Q: The surface this nanobody covers spans a helical face, a patch of beta strands and neighbouring arginine-rich loops on 2-amino-4-hydroxy-6-hydroxymethyldihydropteridine diphosphokinase, a folate-pathway enzyme from Bacillota.

The target sequence is: MNKVYLSLGSNLGDREENLKKAVYELSRWEGITLKKLSPIYETKPVGYLDQGMFLNIAAEVETDIEPYDFLKVINEIEKKLKRERIIRWGPRTIDIDILLYGNISLSSEILTIPHPRMWERAFVLIPLNDINPAIKKGDVYISDLIEKLPDKEGVTRYKKDWYKEV

The starting nanobody is: QVQLQESGGGLVQPGGSLRLSCAASGLFLSIFDASWYRQAPGKERELVATTDGDGSITQYADSVKGRFTISRDNAKNTVSLQMNSLKPEDTAVYYCNLFRGTGLSLLDYWGQGTQVTVSS

How should I read the comparisons?

A: Every structure and binding effect here is a computer prediction, not a measurement. Numbering is sequential along each chain, with no antibody scheme. Swaps are always in the binder, and each mutant is compared with the reference, the best design so far.

Q: How does F99S+S105N compare with the starting reference in affinity?

A: It is predicted to fall far short. In the reference's CDR3, F99 rests against target R88 and W89, while S105 hydrogen-bonds to target D97 and H115. The mutant has no reliable placement. Losing the ring or crowding the serine's site could each be responsible.

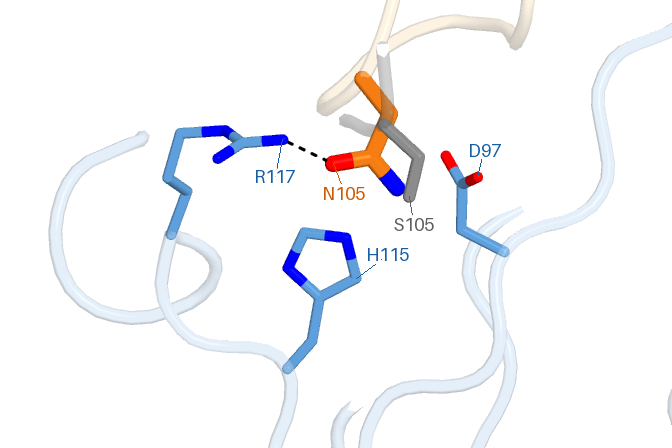
S105N near target D97, H115 and R117, with the old side chain gray, the new one orange and target residues blue. Throughout, dashed lines are the polar contacts of just the one model drawn; some don't hold up in repeat predictions, and the text doesn't count them.

Q: After L104I+S105R, does the binder hold the target more or less tightly?

A: Much less tightly, the model suggests. L104 in CDR3 nestles among target residues including H115, F123 and V124, its backbone bonding to D97 and R117. The mutant's position is uncertain. Isoleucine branches nearer the backbone and arginine is far longer than serine, so either might spoil a close fit.

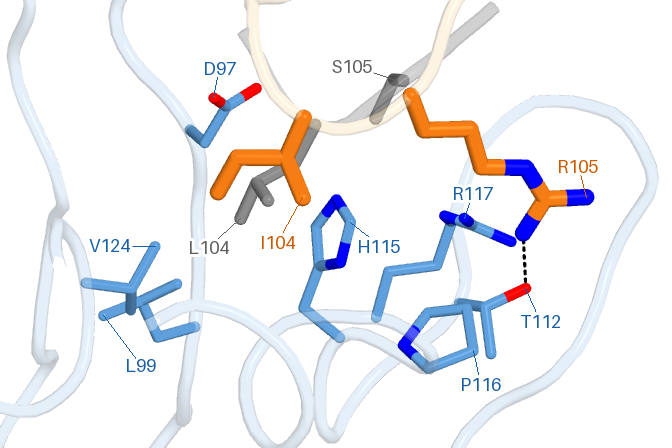
L104I+S105R near target D97, H115, R117 and V124.

Q: Any binding penalty from I31W+G53D?

A: Yes, a large predicted penalty. I31 in CDR1 lies against target L71 and N75 on the helix, while G53 in CDR2 only grazes target K79. No convincing complex emerges. Tryptophan may be too bulky, or the loop may need glycine's flexibility.

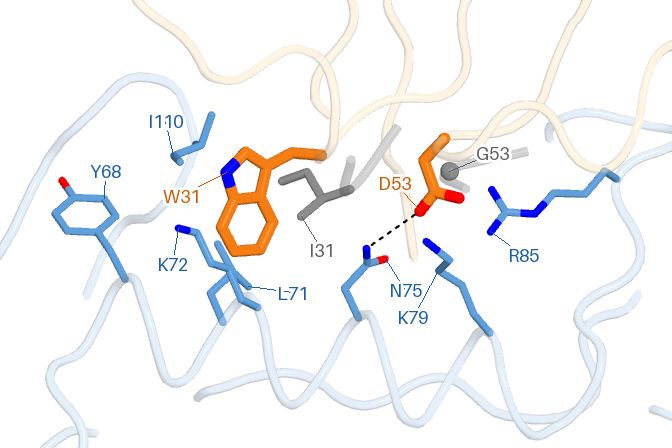
I31W+G53D near target L71, N75 and K79.

Q: Is F99L a gain or a loss for binding?

A: A large loss, by prediction. This swap alone leaves the docking unresolved. Leucine is still hydrophobic, but lacks the flat ring that meets target R88 and W89. Since serine also appears here in a much poorer mutant, that aromatic face probably matters.

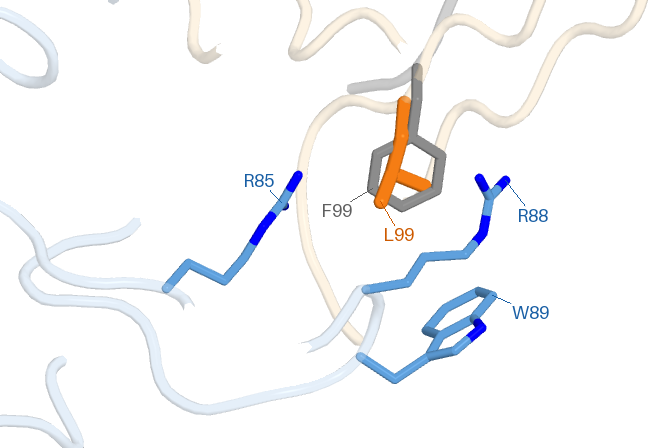
F99L near target R85, R88 and W89.

Q: What is the effect of F32Y on binding?

A: Strongly negative, as modelled. F32 in CDR1 leans on target I110, and with tyrosine there is no dependable pose. The added hydroxyl may lack room or a partner, though that contact hardly explains so large a drop.

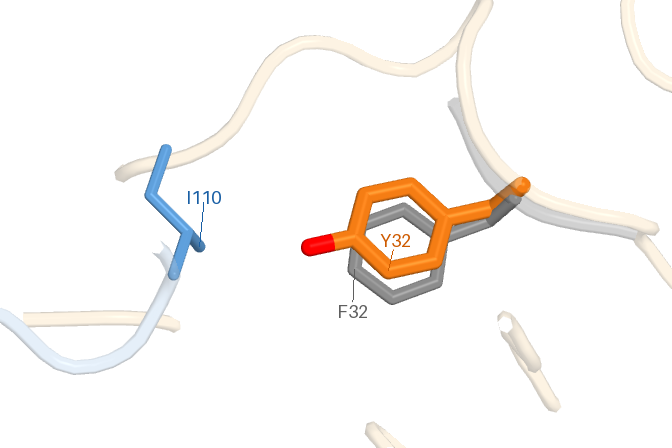
F32Y near target I110.

Q: How does F28W+S105D measure up in affinity?

A: It falls short of the reference in the prediction. In CDR1, W28 keeps the phenylalanine's contacts with target Y68, K72 and I110 and adds L71. D105 keeps a bond to target H115 and forms a salt bridge with R117, but now sits close to the negative D97, serine's former partner. Binder V2 also loses its backbone bond to target E109. Repulsion plausibly outweighs the additions, though neither swap is isolated.

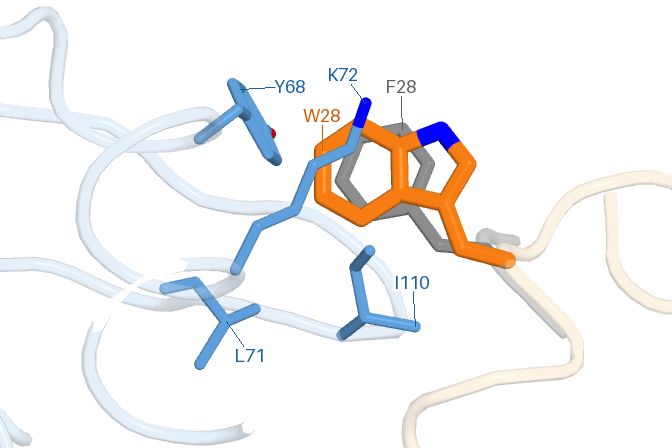
F28W near target Y68, L71, K72 and I110.

Q: Does F28I+D108N make binding tighter or looser?

A: Far looser, it is predicted. The swaps remove the ring lying on target Y68, K72 and I110, and the CDR3 charge that pairs with target R88. The mutant finds no clear seat, and either loss could be why.

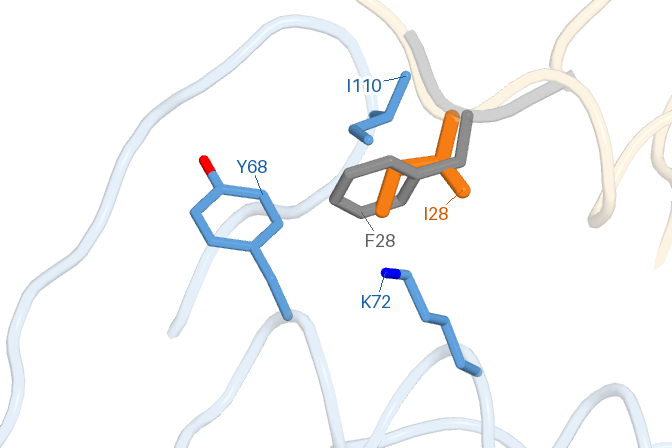
F28I near target Y68, K72 and I110.

Q: Does G103L carry a binding penalty?

A: None; it is a predicted bonus. G103 in CDR3 offers only backbone hydrogen bonds, to target D95 and D97. Leucine keeps the D95 bond and packs against target F54, D95 and F123, apparently filling vacant space beside the aromatic rings. That seems to outweigh losing the D97 bond and binder L104's packing on target R117. This mutant becomes the reference.

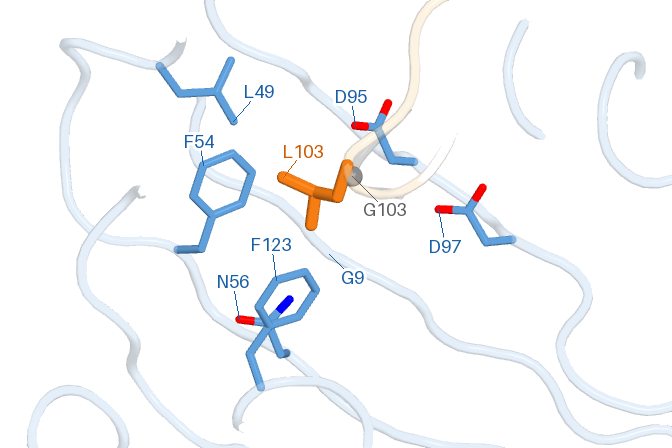
G103L near target F54, D95, D97 and F123.

Q: Does N97A count as a gain or a loss?

A: A heavy loss, computationally. Binder N97, at the base of CDR3, hydrogen-bonds to target R88. Alanine cannot make that side-chain bond, and the complex becomes uncertain. The asparagine may hold the arginine in place, support its own loop, or both.

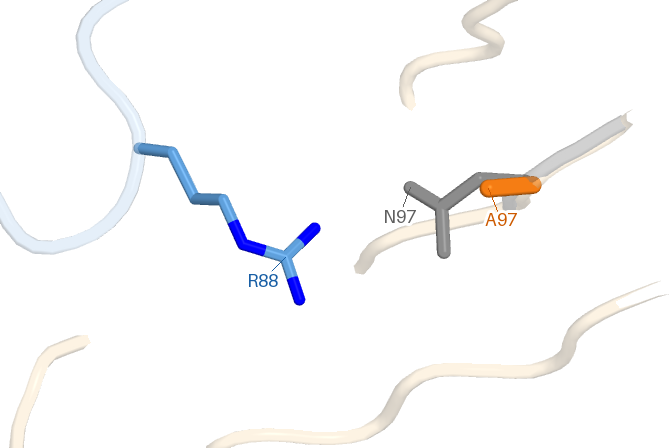
N97A, laid onto the earlier design's pose, near target R88.

Q: What does T50S+D108F do to binding?

A: The predicted effect is strongly negative. T50 in CDR2 touches target I86, and D108 forms the salt bridge with target R88. No trustworthy pose remains. Both mutants that remove this charge fare badly, which suggests it matters, but each carries another swap.

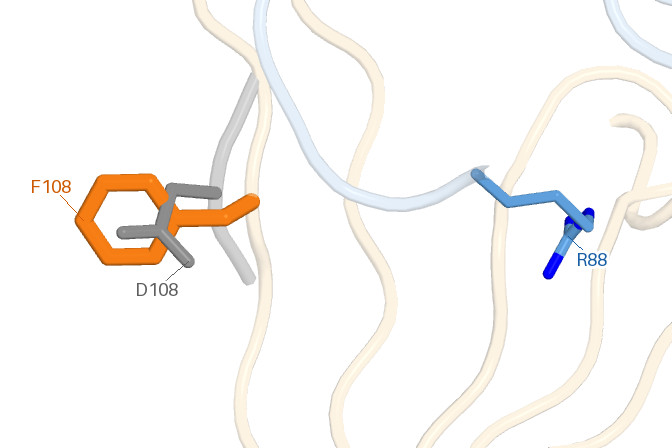
D108F near target R88.

Q: How does I57A compare in affinity?

A: It closely matches the reference in the model. I57 in CDR2 packs against target R83 and I86, whereas alanine merely brushes I86, and binder D52 loses its I86 contact too. These contacts appear dispensable. With no gain, the reference keeps I57.

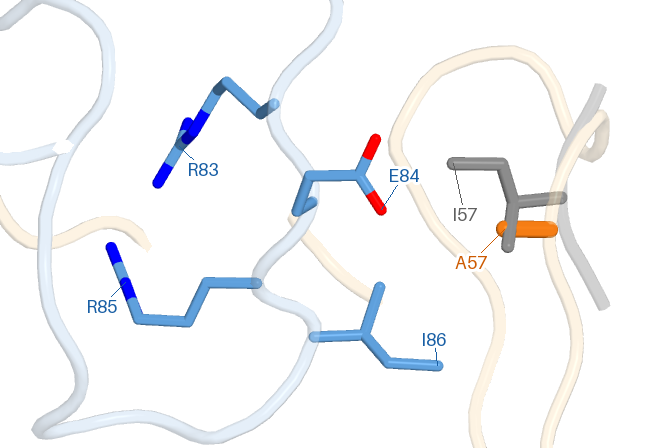
I57A near target R83 and I86.

Q: After D33G+L107S, is binding stronger or weaker?

A: Much weaker, by prediction. In the reference, D33 in CDR1 touches target I86 and L107 in CDR3 covers target I110. The mutant cannot be placed with confidence. Glycine could loosen its loop, and serine gives up hydrophobic cover, but their shares are unknown.

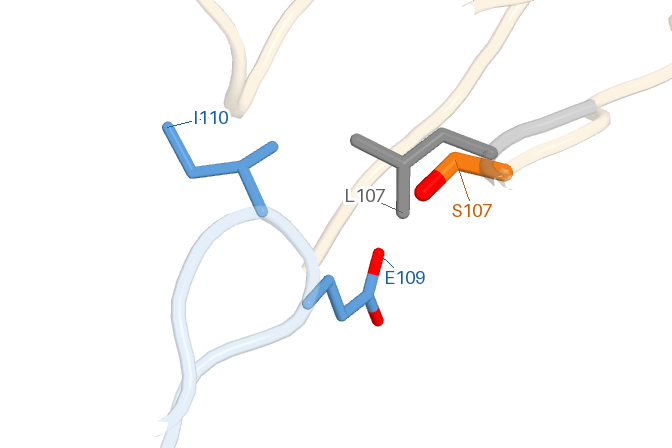
L107S near target E109 and I110.

Q: Is there a binding cost to I31R+T102Y?

A: Yes, a steep one is predicted. I31 meets target L71 and N75, while T102 in CDR3 packs on target D95 and hydrogen-bonds to D97. The mutant's arrangement is unresolved. Both swaps add bulk where space may be tight; enlarging position 31 again accompanies a large drop, though never on its own.

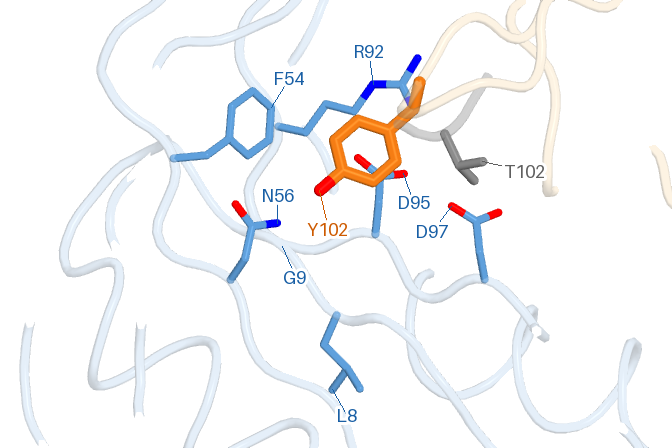
T102Y near target F54, R92, D95 and D97.

Q: Is L104Y a gain or a loss?

A: A large modelled loss. Leucine fits against target D97, H115, F123 and V124, and tyrosine yields no credible docking. Together with the earlier isoleucine mutant, this suggests a site that wants leucine's particular shape, beyond mere hydrophobicity.

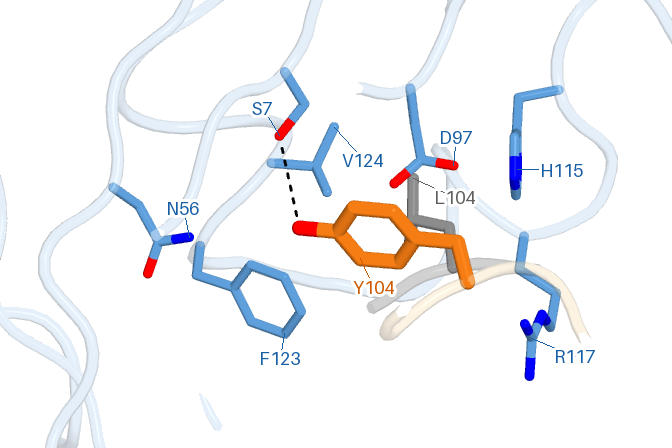
L104Y near target D97, H115, F123 and V124.

Q: What effect does D52N+S56V have on binding?

A: Positive, as predicted. Both positions are in CDR2. N52 touches target I86 just as the aspartate does, and neither serine nor valine at 56 makes a lasting target contact. The contacts do not explain the gain, and neither swap can claim it alone. Both join G103L in the reference.

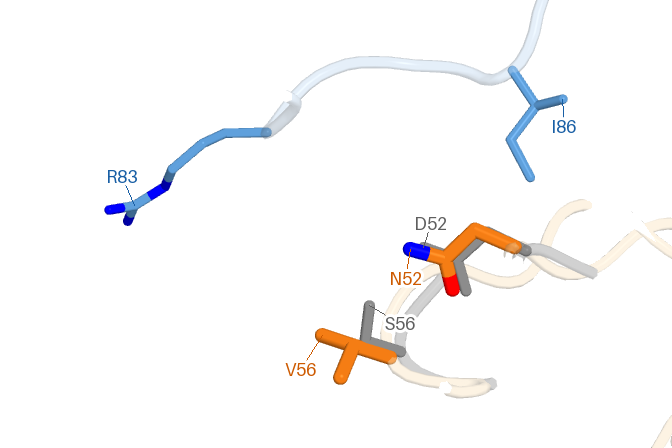
D52N+S56V near target R83 and I86.

Q: How does G101R compare in affinity?

A: It is predicted to outperform the reference. G101 in CDR3 makes only a backbone bond to target R92. Arginine keeps it, packs along target W89 and R92, and hydrogen-bonds to the backbone of target R88 and G90. Binder framework residue Y37 gains a bond to target R88, while binder D33 leaves target I86. The added grip on this loop seems to outweigh having a like charge near R92. G101R is carried forward.

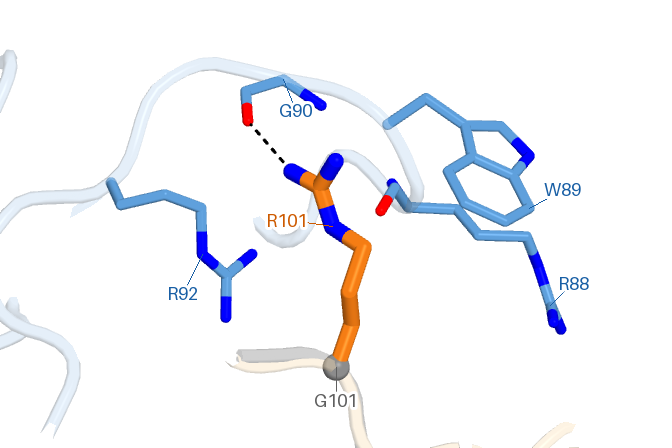
G101R near target R88, W89, G90 and R92.

Q: With D54N+N97P, does the binder hold more or less firmly?

A: Far less firmly, the prediction says. Binder D54 in CDR2 touches target K79, and binder N97 bonds to target R88. The mutant has no well-defined pose. Proline removes that bond and constrains the backbone; given N97A, it could account for the drop, leaving the effect of D54N unknown.

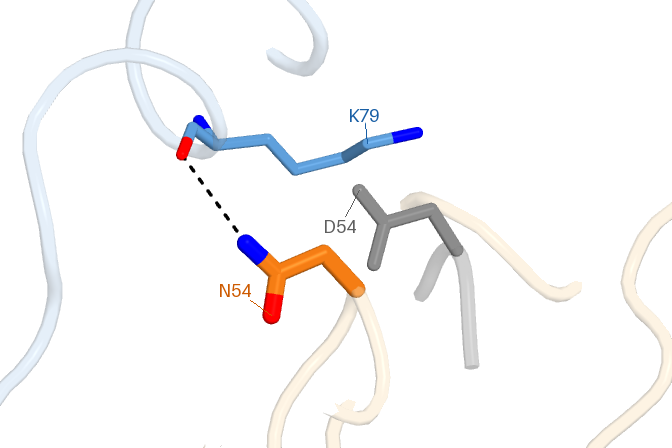
D54N near target K79.

Q: Any penalty from S30K+R101K?

A: Yes, a predicted penalty. In CDR1, position 30 trades a backbone bond to target K79 for packing on target K72, and binder D54 loses its K79 contact. K101 retains the packing on target W89 and R92 and the backbone bond to R92, but lacks the bonds to R88 and G90. Lysine thus seems to keep the repulsion with less compensation, although S30K may contribute.

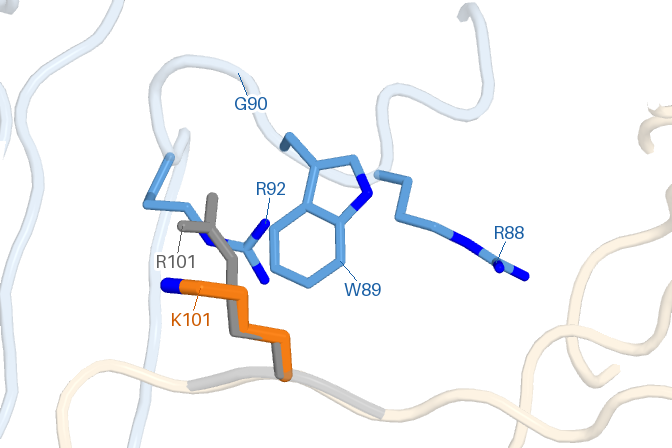
R101K near target R88, W89, G90 and R92.

Q: Which design is best overall?

A: The one carrying D52N+S56V+G101R+G103L, whose predicted binding is far better than the start's, with a confidently modelled interface.

Its sequence is: QVQLQESGGGLVQPGGSLRLSCAASGLFLSIFDASWYRQAPGKERELVATTNGDGVITQYADSVKGRFTISRDNAKNTVSLQMNSLKPEDTAVYYCNLFRRTLLSLLDYWGQGTQVTVSS

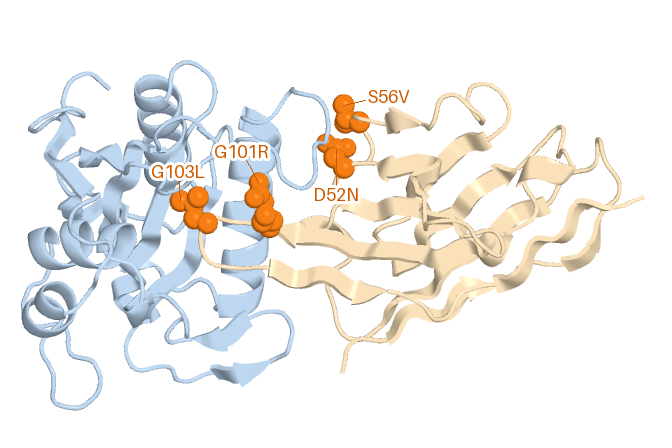
The whole final complex, with the target pale blue, the binder pale orange and side chains that differ from the start as orange spheres.

Q: What does this target want from a binder?

A: The predictions favor a closely fitted CDR3. Binder positions 103 and 104 suit leucine, one against target F54 and F123, the other among target H115, F123 and V124, with backbone bonds to target D95 and D97. Small hydroxyl side chains at binder 102 and 105 also bond to that D97.

The target loop from R88 to R92 favors an aromatic ring at binder 99, an arginine at 101 that reaches its backbone, and a hydrogen-bonding asparagine at 97, probably helped by the negative charge at 108. Binder F28, I31, F32 and L107 provide hydrophobic cover for the target's helix and I110, though only F32 is tested alone. CDR2 looks more forgiving at some positions: 57 tolerates alanine, and N52 with V56 is favored as a pair.

The predictions argue against tyrosine at binder 32 or 104, leucine at 99 and alanine at 97. Less certainly, because the evidence comes from paired swaps, they discourage extra bulk at 31 or 102, lysine at 101, a neutral residue at 108 and a negative charge at 105 beside target D97.